The target was a nitroreductase family deazaflavin-dependent oxidoreductase from Actinomycetes.

Target sequence: MHTSWNDQIIAEFRANGGYVSWSSDEDFAAGRPIPPRIPGFDERGMPLILVHHTGAKTGRERISPLFFQPVGDGWAVFGTHGGSPRDPVWYRNLVANPRAVVETGTERVPVVARLAQGVEREEIWAKEIALVPKFAEFEAAAGRQIPVVLLERVP

Starting minibinder: MSAMEKFLKLMDKVTPSIVDLSNDEAFEVIKKLVKENGINVSDAQIKRWKQLYDVLSSSPKDELD

Folding the sequences together gives this model.
Amino acid sequence: MHTSWNDQIIAEFRANGGYVSWSSDEDFAAGRPIPPRIPGFDERGMPLILVHHTGAKTGRERISPLFFQPVGDGWAVFGTHGGSPRDPVWYRNLVANPRAVVETGTERVPVVARLAQGVEREEIWAKEIALVPKFAEFEAAAGRQIPVVLLERVP
Amino acid sequence: MSAMEKFLKLMDKVTPSIVDLSNDEAFEVIKKLVKENGINVSDAQIKRWKQLYDVLSSSPKDELD
């Protein structure tokens, strides 16, 4: 039986109230979480969202676990793609179909994706770099402006 | 420096060049680099840390699409 690369992360997210953790070999074998050494994370680990989006080619539901920044009552996600010059697939899917669902540890929320621009984009990005400086390194490596995607609750 | 810190530094350096490979191809490259850099962890731990790094770097891939 084959599982998708994300299945283990999604299962952990759902079992732990929206959190996943880094683990050592010893902790992994024992099933113990360890917190990452990234500002804003605690002993529960890395808070994520699951974005349910539509494959642009297949029309099938895709679920992407993503790091996020809270913005108002919604979420911002970042198309860093590890510093690749190419946008990540989940972003391209959201461009093709901006209707999606955000799954948190407590709720599933219909959203519409919107690309942040101008001052709004710059403020969100600056805050993200301050929290996770490696995002600036990803932007430099990518040689493109990183898309900042707002996931806004459907009224 | 812990094995995890060494792994994260390695991933910061190489990810831009490997992030567009398939998950399996990237995993094989990372395993080789971990060994070459003397990071003594299991393949299962490498896989777990790569999965988490992909999430942090906003590059989670679903190979079923």

All structures and binding outcomes here were computed, with no measured affinities behind them.

The first variant carried the binder mutations V55→A/D65→N. V55, in helix 3, had rested against target L48, P65 and L66, while the terminal D65 had formed a salt bridge with target R62. Predicted binding was improved, and this became the parent sequence. A55 stayed against target L48 and P65 and gained a backbone-to-backbone hydrogen bond with target F67, while N65 had no steady partner. The smaller alanine may have let the helix approach more closely, though neither mutation was tested alone.

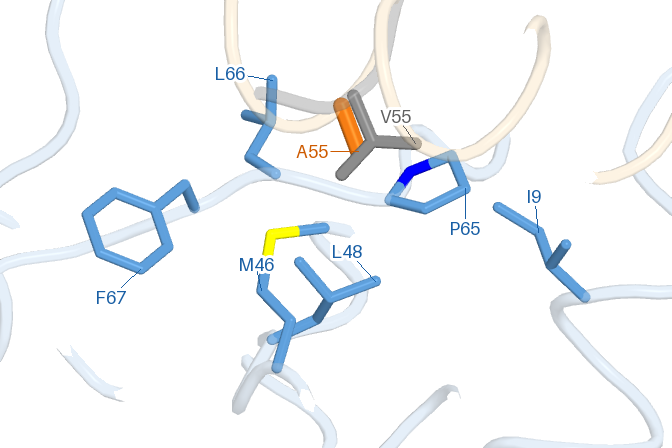
V55→A near target L48, P65 and F67, with the old side chain gray, the new one orange and target residues blue. These views use one predicted model apiece and draw its polar contacts as dashes; the text counts only contacts that most of the models share.

Q45→L/L56→Q changed two residues of helix 3. Q45 had touched target S24 and hydrogen-bonded to the backbone of target D25; L56 had lain against target M46 and F67. The variant underperformed in silico. L45 only grazed target D27, Q56 met target I38 and M46, and helix 1 lost contact with target W22 and G82. Removing a hydrogen-bonding side chain and putting an amide in a hydrophobic patch could both have been costly.

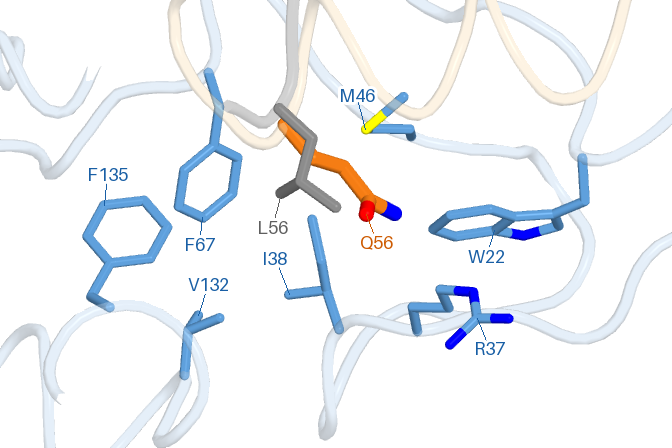
L56→Q beside target I38, M46 and F67.

Q45→S/N65→D shortened the glutamine beside target S24 and D25 and restored aspartate at the unengaged terminus. Predicted binding was essentially unchanged, so the parent sequence stayed. S45 kept the hydrogen bond to the target's D25 backbone, suggesting that a small polar residue sufficed. D65 regained the salt bridge with target R62 and touched target V89, without evident net benefit.

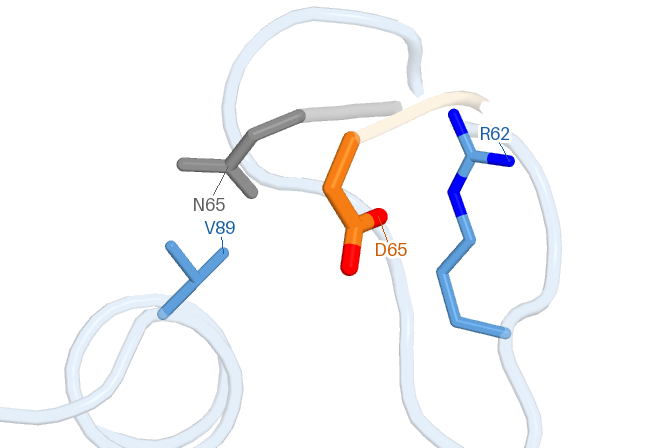
N65→D near target R62 and V89, with the old binder overlaid on the new pose.

Next came L56→R/E63→L, replacing the leucine against target M46 and F67 and a tail glutamate against target R62. The pair was predicted to impair binding severely, and no reliable complex emerged. A charge in the hydrophobic patch was one plausible cause, and losing an acid beside the target's arginine was another.

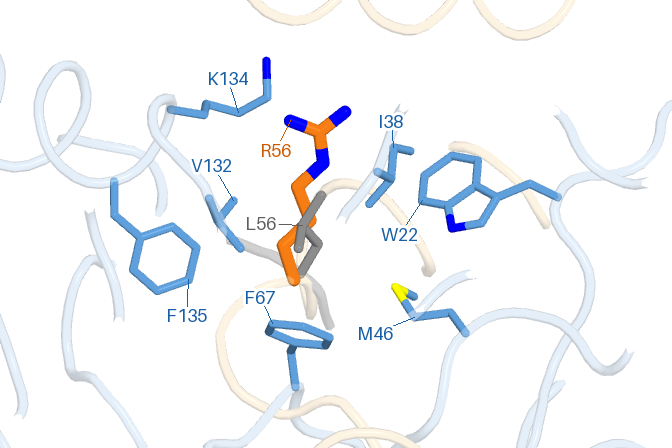
L56→R overlaid on the parent pose near target M46, F67 and F135.

D24→I/E63→S removed two acids: D24 in helix 2 had brushed target W5, and E63 had adjoined target R62. Predicted binding was greatly reduced, and the binder could not be placed with confidence. Those modest contacts did not explain so large a loss.

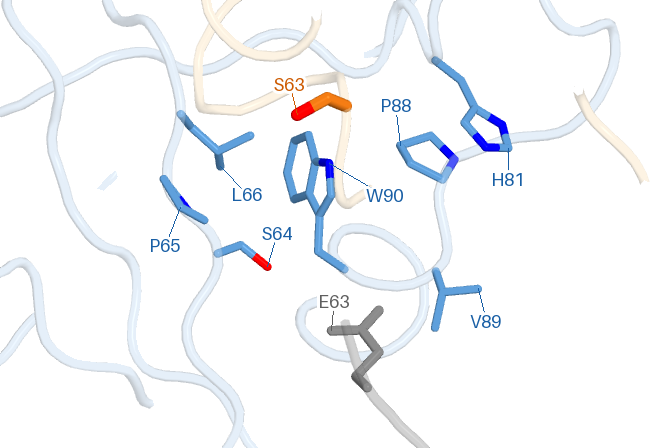
E63→S overlaid on the parent pose, with target P65, H81 and W90.

In N23→S/D62→N, both original residues had touched target W5, and binder D62 had also hydrogen-bonded to target S4 and the W5 backbone. This variant underperformed badly in silico, leaving its position uncertain. Even these conservative changes may have loosened the hold on the target's N-terminal segment.

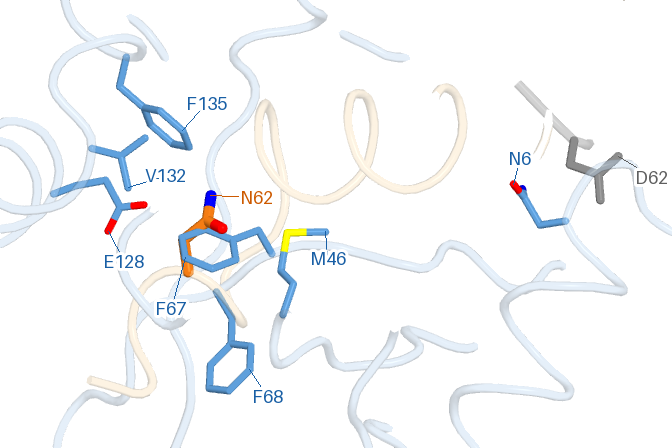
D62→N overlaid on the parent pose, with target N6, M46 and F67.

L52→P/K61→R altered a leucine nestled among target I9, V20, W22 and M46, and a tail lysine with no steady partner. Predicted binding was sharply reduced, with no dependable structure to inspect. Proline lacks the backbone hydrogen that a helix needs, so distortion of helix 3 was a reasonable suspicion.

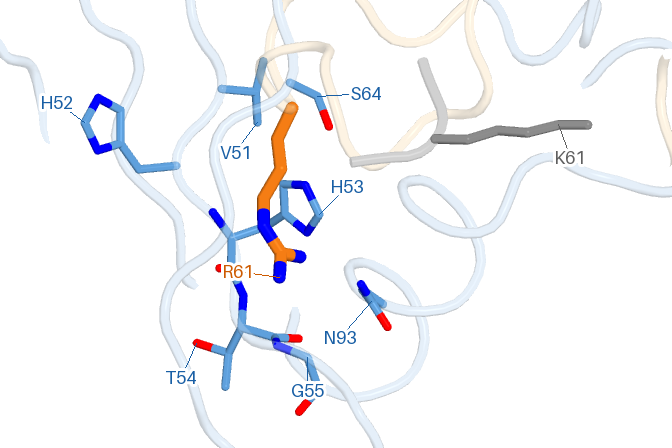
K61→R overlaid on the parent pose, with target H53, S64 and N93.

L52→M/E63→M put methionine at that same hydrophobic cluster and at the contact with target R62. The mutations were predicted to impair binding. The binder shifted, M52 lost target I9 while keeping its other neighbors, and M63 scarcely reached target R62. Branched leucine may have fitted the cluster better, although the tail change could also have contributed.

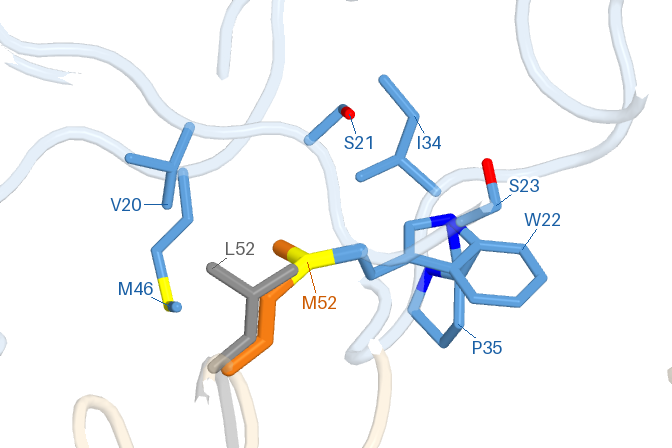
L52→M among target V20, W22 and M46.

S58→Y/D62→S replaced two hydrogen-bonding residues: S58 had bonded to target F78, T80 and W90, and D62 to target S4 and W5. In silico, the variant underperformed by a wide margin. The pose moved, Y58 lay against target I38 and V132, S62 had no lasting contact, and binder S57 lost its bonds to target T80 and G82. Tyrosine was perhaps too bulky for the serine's site.

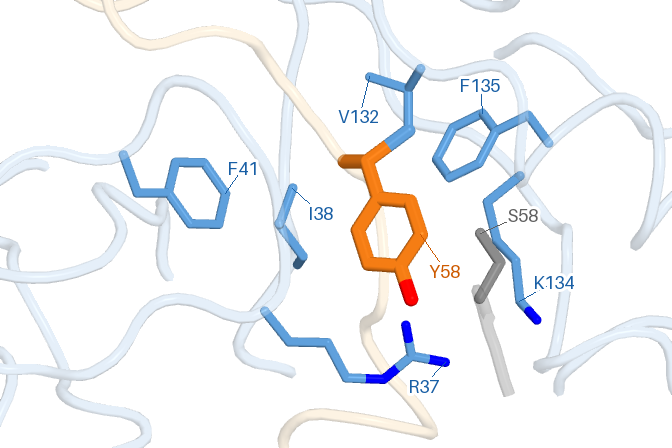
S58→Y near target I38 and V132, with the old binder overlaid on the new pose.

With S59→P/E63→S, the affected tail contacts were those to target H81 and R62, respectively. Predicted binding was strongly reduced, and no trustworthy arrangement was found. Proline may have constrained the loop unfavorably, but E63→S had also accompanied an earlier large loss.

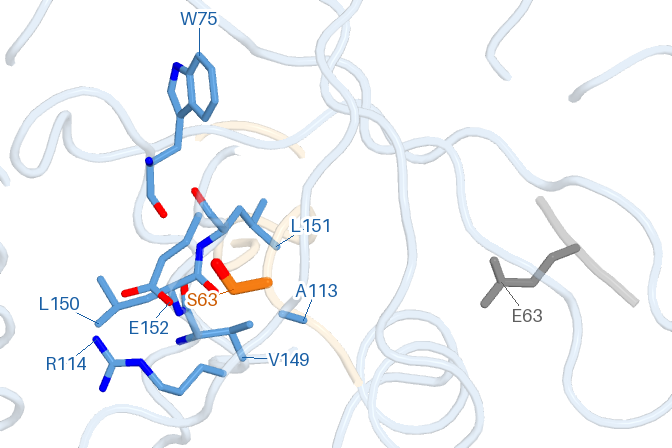
E63→S overlaid on the parent pose, with target W75, R114 and L150.

L56→H/L64→G changed the leucine against target M46 and F67 and a tail leucine without a steady partner. Predicted binding remained about level, and the parent sequence was retained. H56 kept both contacts, while G64 skimmed target R62. Histidine's often neutral ring may have preserved packing that glutamine and arginine supplied less well.

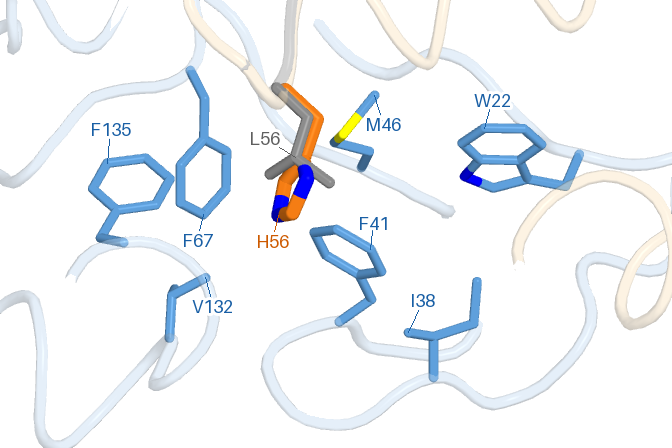
L56→H beside target M46, F67 and F135.

L8→M/R48→H followed. L8 had leaned on target W22, while R48 had made a salt bridge with target E12 and hydrogen bonds to the target backbone at S21 and S23. The combination was predicted to impair binding greatly, and its placement was unreliable. Histidine, shorter and mostly uncharged, probably could not reproduce arginine's interactions.

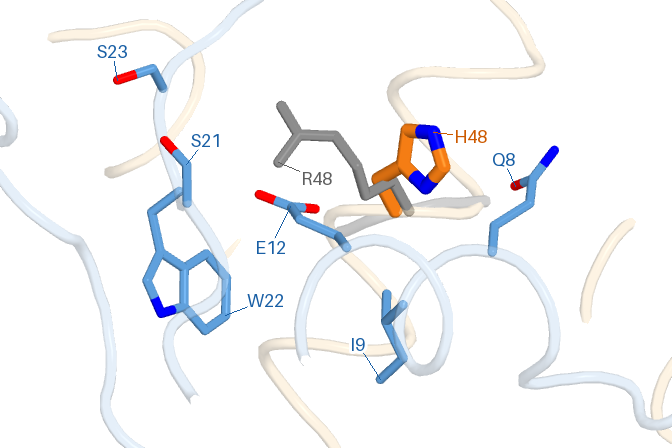
R48→H overlaid on the parent pose near target E12, S21 and S23.

Y53→H/L64→I involved a tyrosine lightly touching target W22, K134 and F138, and the unengaged tail leucine. Predicted binding was reduced. I64 reached target R62, but H53 had no steady partner, and in the shifted pose helix 1 lost target W22 and G82. The larger tyrosine ring may have helped to seat the helices.

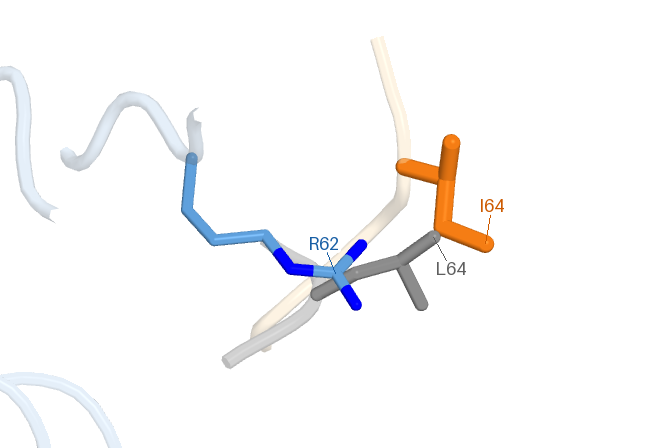
L64→I near target R62, with the old binder overlaid on the new pose.

L8→M/N23→M substituted residues lying against target W22 and W5, respectively. It underperformed the parent sequence in silico. Each methionine still met the same tryptophan, so the contacts offered no explanation.

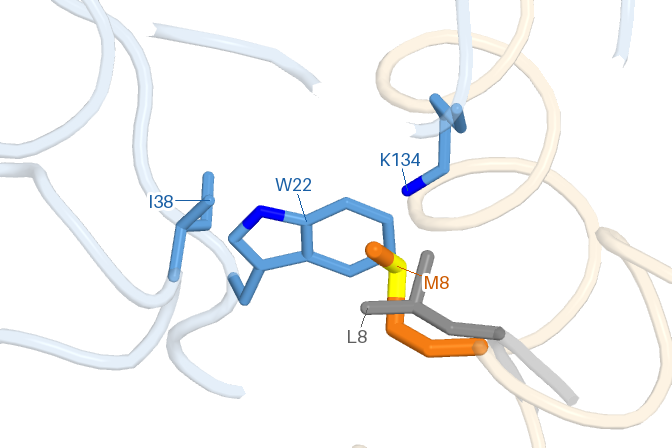
L8→M near target W22, I38 and K134.

R48→K/S58→G revisited the arginine paired with target E12 and the serine bonded to target F78, T80 and W90. This variant outperformed by a wide margin in silico and became the parent sequence. K48 kept the salt bridge and the bond to target S21, and also touched target Q8. G58 gave up the serine's side-chain bonds, but its backbone bonded to target H81 as well as W90. Glycine may have let the turn settle closer while lysine preserved the charge; their contributions were not separated.

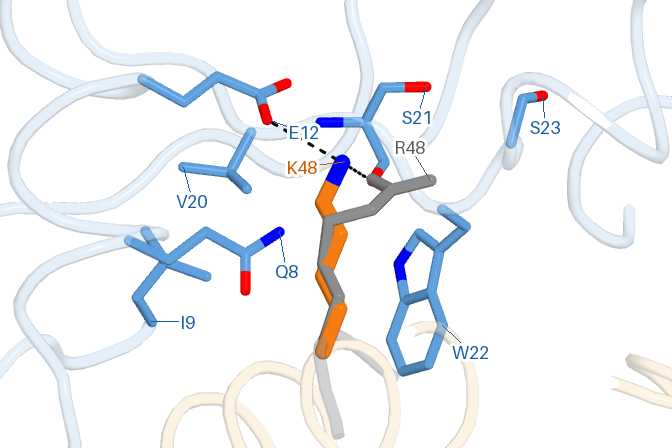
R48→K near target Q8, E12 and S21.

On that background, D12→P/A55→E replaced a helix 1 aspartate bridged to target K134 and the alanine against target L48, P65 and F67. Predicted binding was drastically reduced, and no convincing complex formed. Proline could have disrupted the helix, and glutamate would have brought bulk and charge to a snug, nonpolar site.

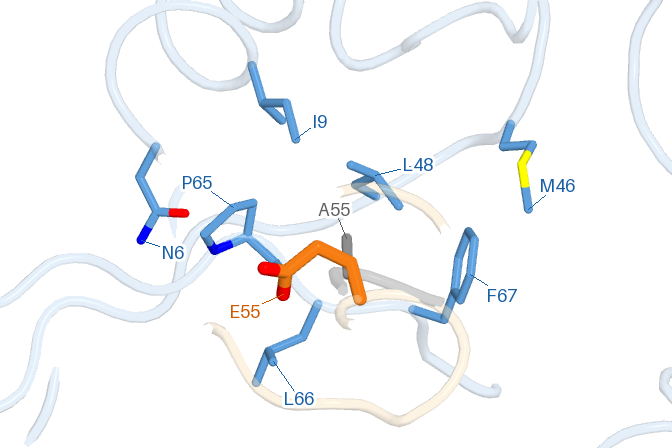
A55→E overlaid on the parent pose near target L48, P65 and F67.

The best design overall carried R48→K/V55→A/S58→G/D65→N. Together these were predicted to improve binding greatly over the start, and the interface was modelled with confidence.

Final sequence: MSAMEKFLKLMDKVTPSIVDLSNDEAFEVIKKLVKENGINVSDAQIKKWKQLYDALSGSPKDELN

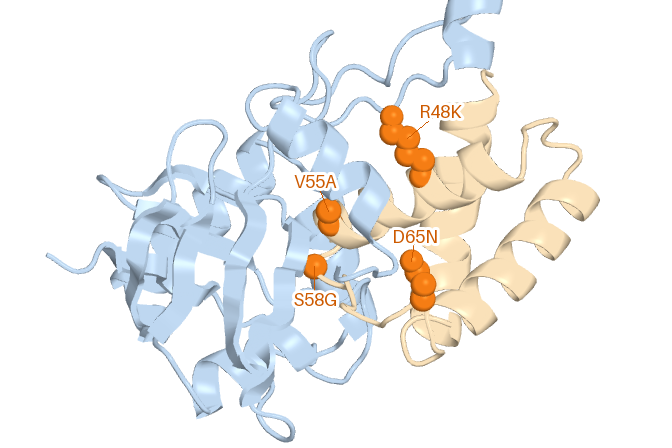
The final complex, with the target pale blue, the binder pale orange and the mutated side chains as orange spheres.

For this target, the predictions favored an interface built on binder helix 3 and the turn after it. They favored a long, positive side chain at 48 for target E12, leucine at 52 for the cluster around target V20 and W22, and leucine, or possibly histidine, at 56 for target M46 and F67. Small residues at 55 and 58 accompanied backbone hydrogen bonds to target F67 and H81, and a polar residue suited 45. Around this core, binder M4, L8 and W49 covered target W22, while binder N23, F27 and Q51 met target W5.

The predictions argued against proline in the binder's helices, charge at 55 or 56, bulk at 58, and replacing the tail acids D62 or E63, which always accompanied a loss. Because the mutations came in pairs, each single-position preference remained an inference.